Mutating a minibinder against a DUF2922 protein

The target was a DUF2922 domain-containing protein from Lactobacillales.

Target sequence: MPEYKTTTEKELQLTFEGSDGKTKRLVIAHPEDNLDEATTRAAVKKITDAHLFEKQGINVYDKGQSVNYMTRKREEIWNDKKKDK

Starting binder sequence: SDDDDDIINIGGVGISLKGFSKLQSLASRSKNPKYRKEMKKASKEIYKIARKKQGGDDDDDDDDDDDDRLEKAATNFAEVIAALILNGNFDDD

Predicted starting complex, target first:
């Protein structure tokens, strides 16, 4: 009897605002749990301070806007590759 | 300040050499070989795209947007750095 799978994936989303006011999001797979405001603000600051990336004169990572956890749940209803024959 | 912050400009996309080098230096100090490997991989992709745009290696059709590929590679590099910082591989205050 096949067991169909439910998976939950958790990610951390860092949202930046570019010097043109447009947003850019970075996504961290498998983040540590319970990251706090101080830790996430420090990480964002290191990225904005590096001035890593510029597009047509726009500093894409000009300042941090937000950091949030995002949880995605996948519920498998059926999957013929898991049939036990 | 007297230090040049060199920006490599590739098709309207600029990458800070100083920022790139600082973040690579942080990654090289990690005791976790996974992050060193991921950083090397991300850096290689950026250089590969830069060489392709300059060297005329692109015999593919026009559907490719090399600026879009470079932006994605820079995004991946930033994600690796953020993961390295957030996993507590160093304390920089």

None of these binders was made or tested, and all structures and binding effects are predictions.

The first mutant changed the starting binder, the initial baseline, from L to D at position 23. This leucine in helix 1 had rested against target A50 and L52. Following the mutation, predicted binding was reduced, and the leucine stayed. The mutant could not be placed reliably on the target, but a charged carboxylate was probably a poor partner for those nonpolar side chains.

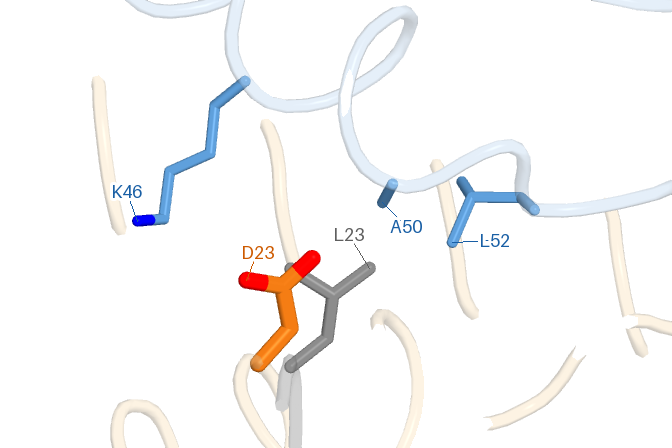
L to D at binder position 23 near target K46, A50 and L52, with the old side chain gray, the new one orange and target residues blue. In every panel, a dashed line is a polar contact in that particular model; only those that persist from model to model count as bonds in the text.

Next came F to D at position 77, in binder helix 3, where the ring had touched target L52. Relative to the baseline, this seemed to strongly disfavor complex formation in the prediction, and it was dropped. No dependable bound structure emerged. As at position 23, the likely cost was trading a hydrophobic contact with target L52 for a charge that prefers water.

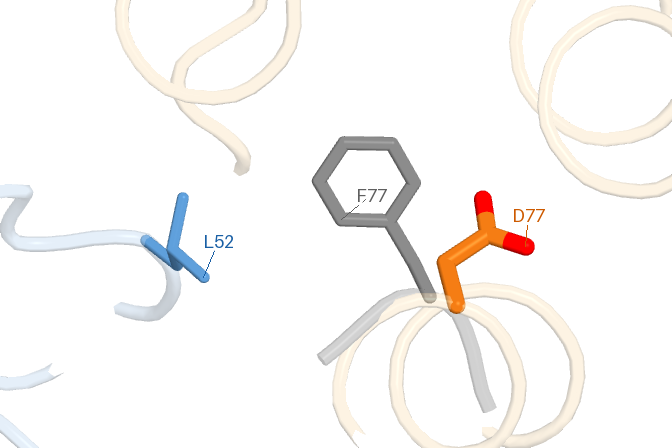
F to D at binder position 77, with target L52.

The third mutant had S to N at position 16, in binder strand 2. The serine had shared a backbone hydrogen bond with target L52. Predicted affinity improved, and this mutant became the baseline. Asparagine kept that bond, added hydrogen bonds to the backbone of target A50 and H51, and lay against H51 and L52. Its longer amide side chain probably reached backbone groups that serine could not.

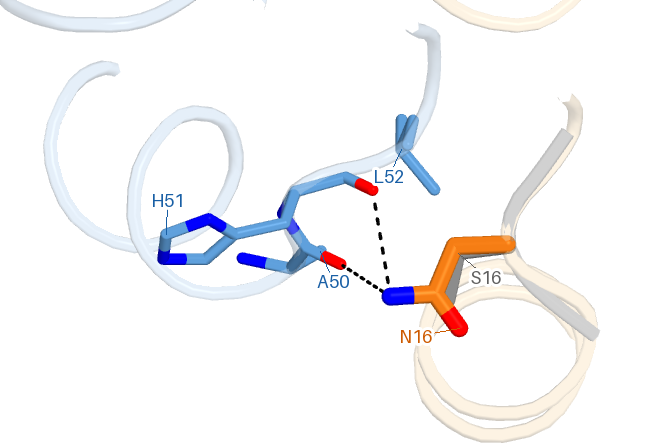
S to N at binder position 16, with target A50, H51 and L52.

In binder helix 3, I to H at position 85 replaced a residue that had leaned on target A43 and K46. Following this mutation, predicted binding was greatly reduced, so isoleucine was retained. The bound arrangement was uncertain. A polar imidazole ring may have been ill suited to a surface formed by an alanine methyl and the hydrocarbon stem of a lysine.

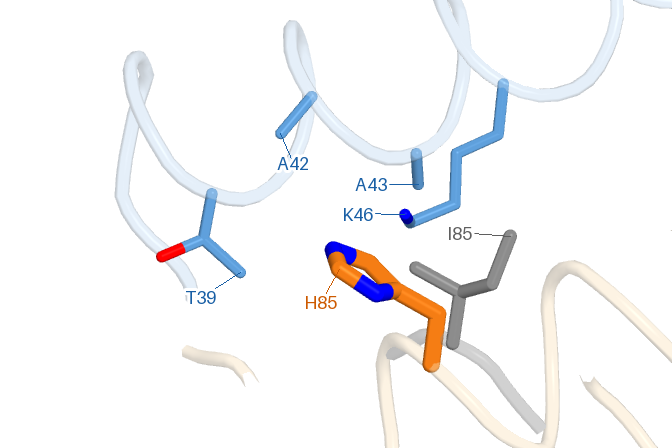
I to H at binder position 85, with target T39, A42, A43 and K46.

The next mutation was G to P at position 12, a binder loop residue whose backbone had hydrogen-bonded to that of target Q56. Relative to the baseline, proline was predicted to favor complex formation, and it was carried forward with N16. The same bond remained and no contact was added, so the contacts did not explain the gain. Proline may have helped by making the loop less flexible.

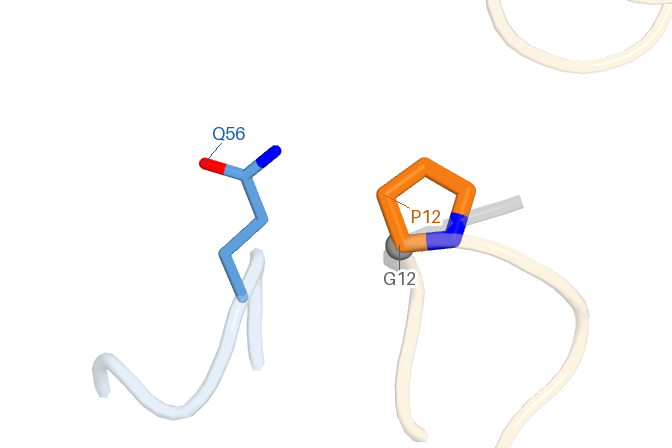
G to P at binder position 12, with target Q56.

Another loop mutation, N to I at position 89, replaced a binder residue with no lasting target contact. Computed affinity worsened, and the baseline stood. Isoleucine found no steady partner either, while binder L86 lost target L14, and binder N87 lost both its contact and its hydrogen bond with target E32. The mutation may have acted indirectly, unsettling the end of helix 3.

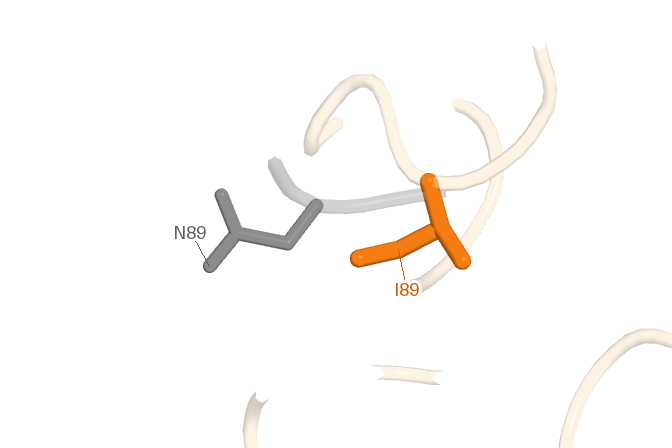
N to I at binder position 89, with no target residue near enough to draw.

Binder helix 3 then received A to K at position 78, where alanine had sat against target L26 and Y61. Following the mutation, modelled binding fell sharply, and alanine was kept. There was no trustworthy complex to inspect, but a long, charged lysine probably could not fit a hydrophobic site that had held a single methyl group.

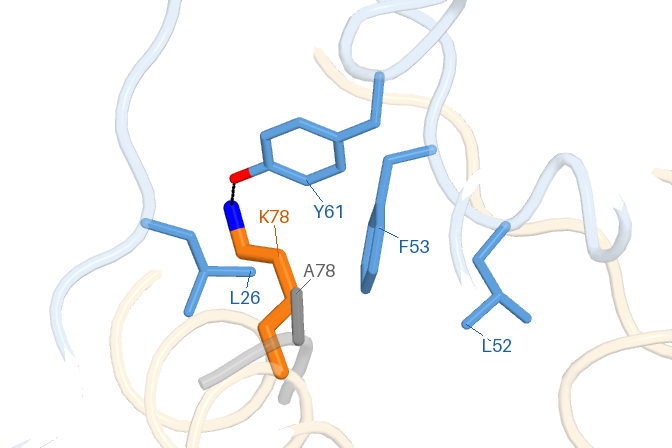
A to K at binder position 78, with target L26, L52, F53 and Y61.

One mutant combined L to K at position 17, K to R at position 48 and E to K at position 79. The first two sites, in binder helices 1 and 2, had no steady target contact. E79, in helix 3, had touched target L26 and V27 and hydrogen-bonded to the V27 backbone. Relative to the baseline, the set was predicted to disfavor complex formation and was discarded. Binder K79 only grazed those residues, and N16 lost its interactions with target A50 and H51, although binder L86 gained target L12. The lost hydrogen bonds were a plausible cause, but no single mutation could be blamed.

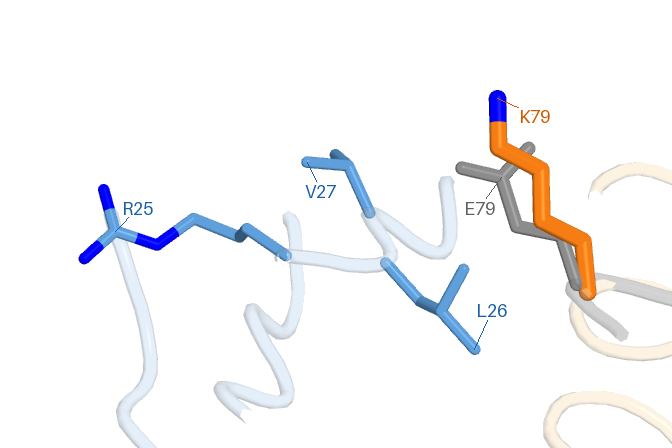
E to K at binder position 79, with target R25, L26 and V27.

The following mutant carried F to L at position 20, L to A at position 23 and E to F at position 79. In binder helix 1, F20 had contacted target L52 and F53, and L23 had met target A50 and L52. Binder E79 had engaged target L26 and V27. Predicted affinity worsened greatly, and none was kept. No convincing placement was found. Smaller hydrophobic side chains, the loss of glutamate's hydrogen bond, or both could have been responsible.

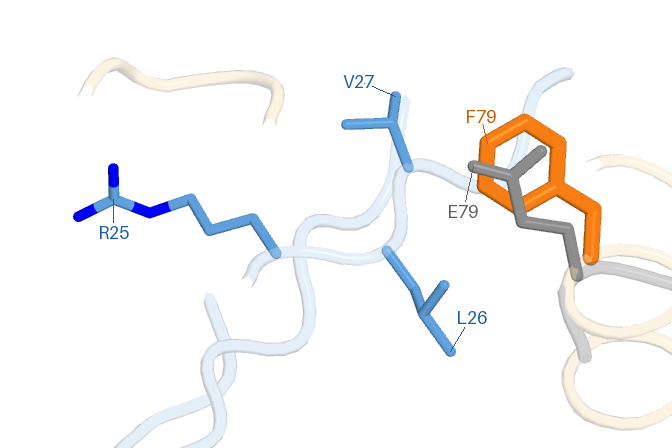
E to F at binder position 79, with target R25, L26 and V27.

On its own, F to Y at position 20 added a hydroxyl to the binder ring that had touched target L52 and F53. Following this mutation, predicted binding was reduced, and phenylalanine remained. Tyrosine still met target L52 but no longer F53. The ring may have shifted to keep its polar hydroxyl out of a hydrophobic environment.

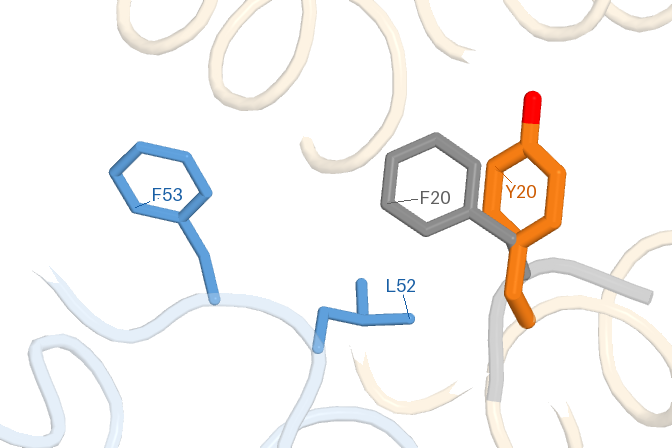
F to Y at binder position 20, with target L52 and F53.

Three mutations in binder helix 3 came together: E to S at position 79, I to M at position 85 and L to A at position 86. The glutamate had contacted target L26 and V27, the isoleucine target A43 and K46, and the leucine target L14, L35, T39, T40 and A43. Relative to the baseline, they seemed to strongly disfavor the modelled complex and were dropped. The binder's position was unresolved. Alanine would likely leave the leucine's pocket underfilled, though its effect could not be separated from the others.

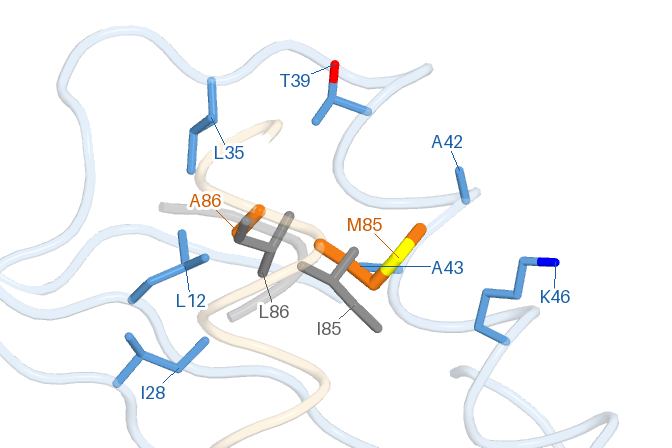
L to A at binder position 86 and I to M at position 85, with target L12, I28, L35, T39, A42, A43 and K46.

Earlier in the same helix, A to P at position 74 replaced a residue lying against target F53. Expected affinity worsened markedly, leaving the baseline unchanged. No reliable complex was obtained. Proline lacks the backbone amide hydrogen that helices use for hydrogen bonding, so it probably distorted helix 3.

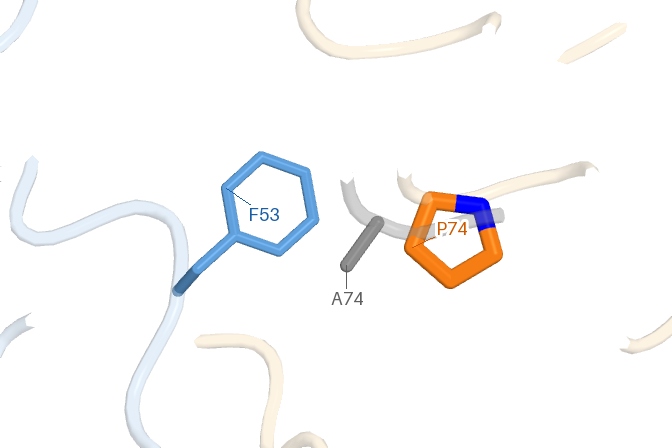
A to P at binder position 74, with target F53.

Another mutant joined I to L at position 7, F to I at position 77 and A to Y at position 83. Binder I7, in strand 1, had only brushed target H51 and E54. In helix 3, F77 had touched target L52, and A83 target I28. Following these mutations, predicted binding was much reduced, and all were discarded. The new contacts could not be determined. Tyrosine may have crowded target I28, or the ring at position 77 may have been missed.

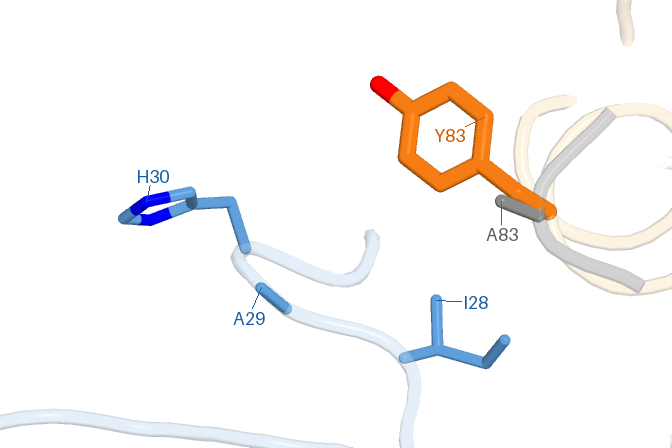
A to Y at binder position 83, with target I28, A29 and H30.

Then came P to S at position 12, V to I at position 13 and G to Q at position 19. Binder P12 had held the backbone bond to target Q56. V13, in strand 2, had skimmed target E54, and G19, in helix 1, had lightly touched target A50 and L52. Relative to the baseline, the trio was predicted to favor complex formation, and it joined N16 in the new baseline.

Binder S12 kept the backbone bond, I13 settled against target K55, and Q19 against target A50. Binder E71 regained a salt bridge to target K24 seen in the starting design, while N16 eased away from target H51, keeping its hydrogen bond, and L23 lost target A50. The larger side chains at 13 and 19 may have supplied the gain, but neither was tried alone. Proline was evidently dispensable in this combination.

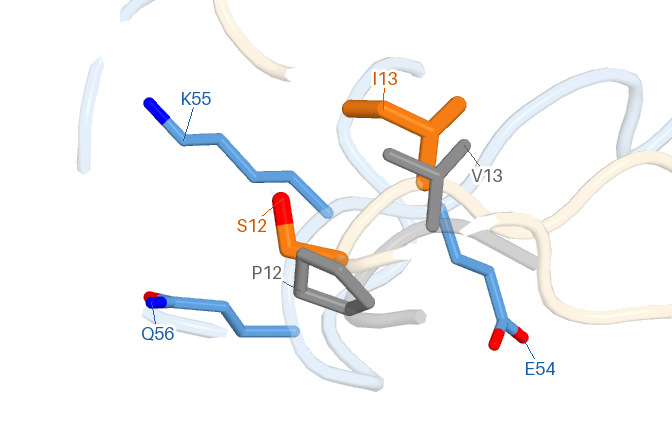
P to S at binder position 12 and V to I at position 13, with target E54, K55 and Q56.

In binder strand 2, G to V at position 14 altered a residue paired through its backbone with target E54. Predicted affinity worsened severely, and glycine stayed. Valine preserved the pairing, but binder N16 lost its hydrogen bonds to target A50 and H51, and binder F20 lost target F53. Making room for a branched side chain probably shifted the strand and its neighbors.

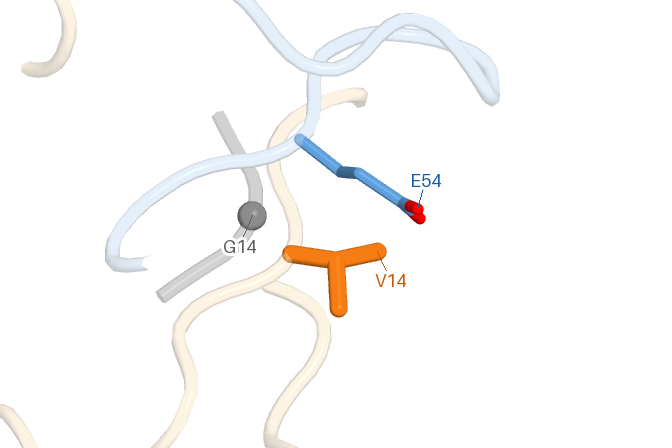
G to V at binder position 14, with target E54.

A further mutant had A to L at position 74, L to I at position 86 and N to I at position 89. Binder A74 had touched target F53, L86 had occupied the pocket around target L14 and L35, and N89 had no steady partner. Following these mutations, computed binding was reduced, and the baseline held.

Binder L74 still met target F53. Binder I86 kept target L35 and A43 but exchanged L14, T39 and T40 for L12 and I28. Target F53 gained binder I13 while losing I15 and F20, binder I81 reached target I47, and binder N16 lost its bond to target A50. The interface seemed to have rearranged into a poorer fit. The mutation at 89 had been unfavorable alone, so the part played by the other two was unclear.

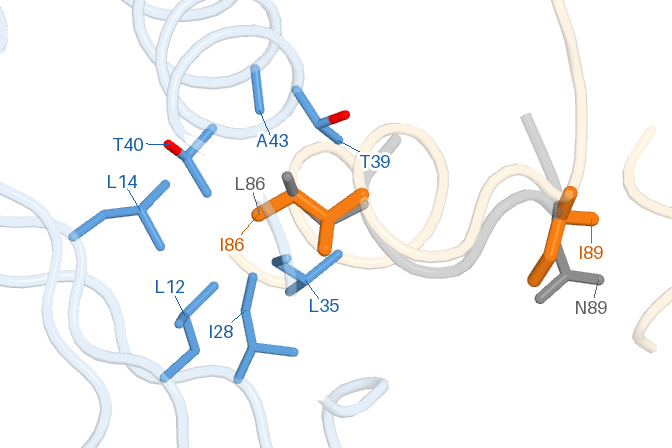
L to I at binder position 86 and N to I at position 89, with target L12, L14, I28, L35, T39, T40 and A43.

Next, G to V at position 14 was combined with T to I at position 75 and E to K at position 79. Binder G14 had paired with target E54. In helix 3, T75 had touched and hydrogen-bonded to target K24, and E79 had engaged target L26 and V27. Relative to the baseline, the set was predicted to strongly disfavor complex formation and was dropped. No clear binding mode emerged. Valine at 14 had been very costly alone and might have sufficed, though lost hydrogen bonds at 75 and 79 could have contributed.

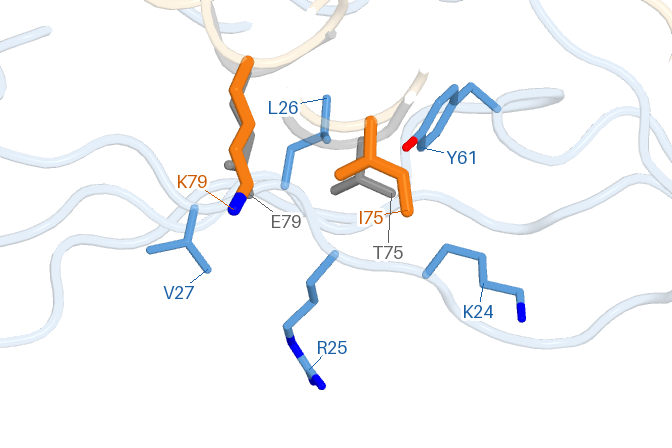
E to K at binder position 79 and T to I at position 75, with target K24, R25, L26, V27 and Y61.

Another combination was I to M at position 15, F to W at position 20 and E to S at position 79. Binder I15, in strand 2, and F20 had both rested on target F53, while E79 had contacted target L26 and V27. Predicted affinity worsened greatly, and the baseline was retained. The complex was too uncertain to interpret. A poorer fit around target F53, or a serine too short to reach the V27 backbone, were possible causes.

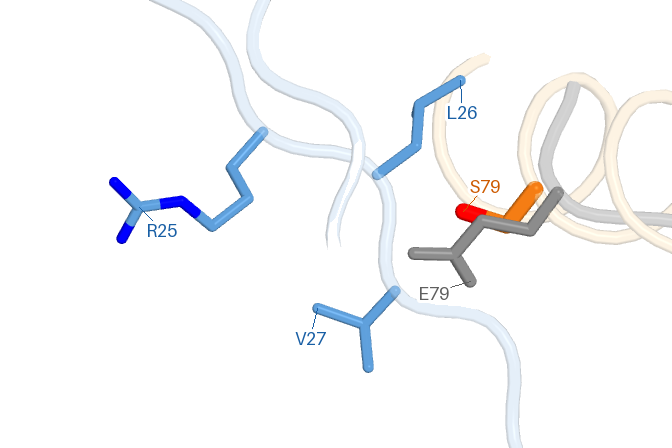
E to S at binder position 79, with target R25, L26 and V27.

The best design overall carried G to S at position 12, V to I at position 13, S to N at position 16 and G to Q at position 19. Its predicted binding was far better than that of the starting design, and its interface was modelled with confidence.

Final binder sequence: SDDDDDIINIGSIGINLKQFSKLQSLASRSKNPKYRKEMKKASKEIYKIARKKQGGDDDDDDDDDDDDRLEKAATNFAEVIAALILNGNFDDD

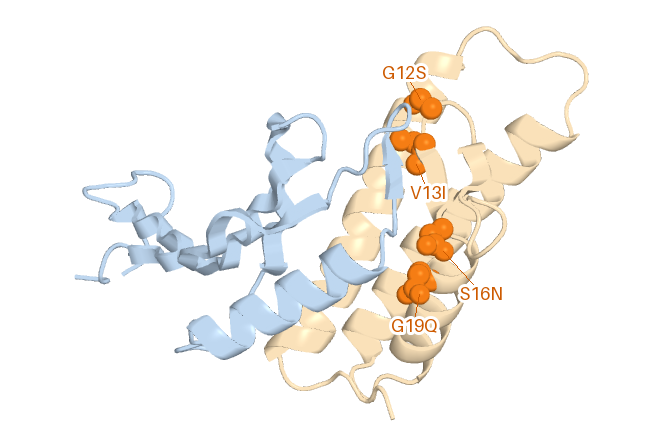
The final complex, with the target pale blue, the binder pale orange and side chains that differ from the start as orange spheres.

The predictions favored a binder whose backbone at positions 12, 14 and 16 paired with target Q56, E54 and L52. Glycine was preferred to valine at 14, and asparagine to serine at 16, where it also bonded to the backbone of target A50 and H51. Proline helped at 12, as did the later combination of serine there, isoleucine at 13 and glutamine at 19. Beside this strand, hydrophobic binder residues I15, F20, L23 and F77 covered target L52 and F53.

Along binder helix 3, the favored design had small alanines at 74, 78, 82 and 83, isoleucine at 85 against target A43 and K46, and leucine at 86 in the pocket around target L14 and L35. Polar binder residues completed the interface: E71 and T75 at target K24, E71 also at K55, E79 at the target V27 backbone, N87 at target E32 and D92 at target K46. Positions 71, 82, 87 and 92 were never varied, and although every mutant lacking E79 fared worse, each carried other mutations too.

The predictions argued against aspartate at binder positions 23 and 77, lysine at 78, more polar rings at 20 and 85, and proline at 74. They also disfavored isoleucine at 89, a reminder that a residue need not touch the target to affect the modelled fit.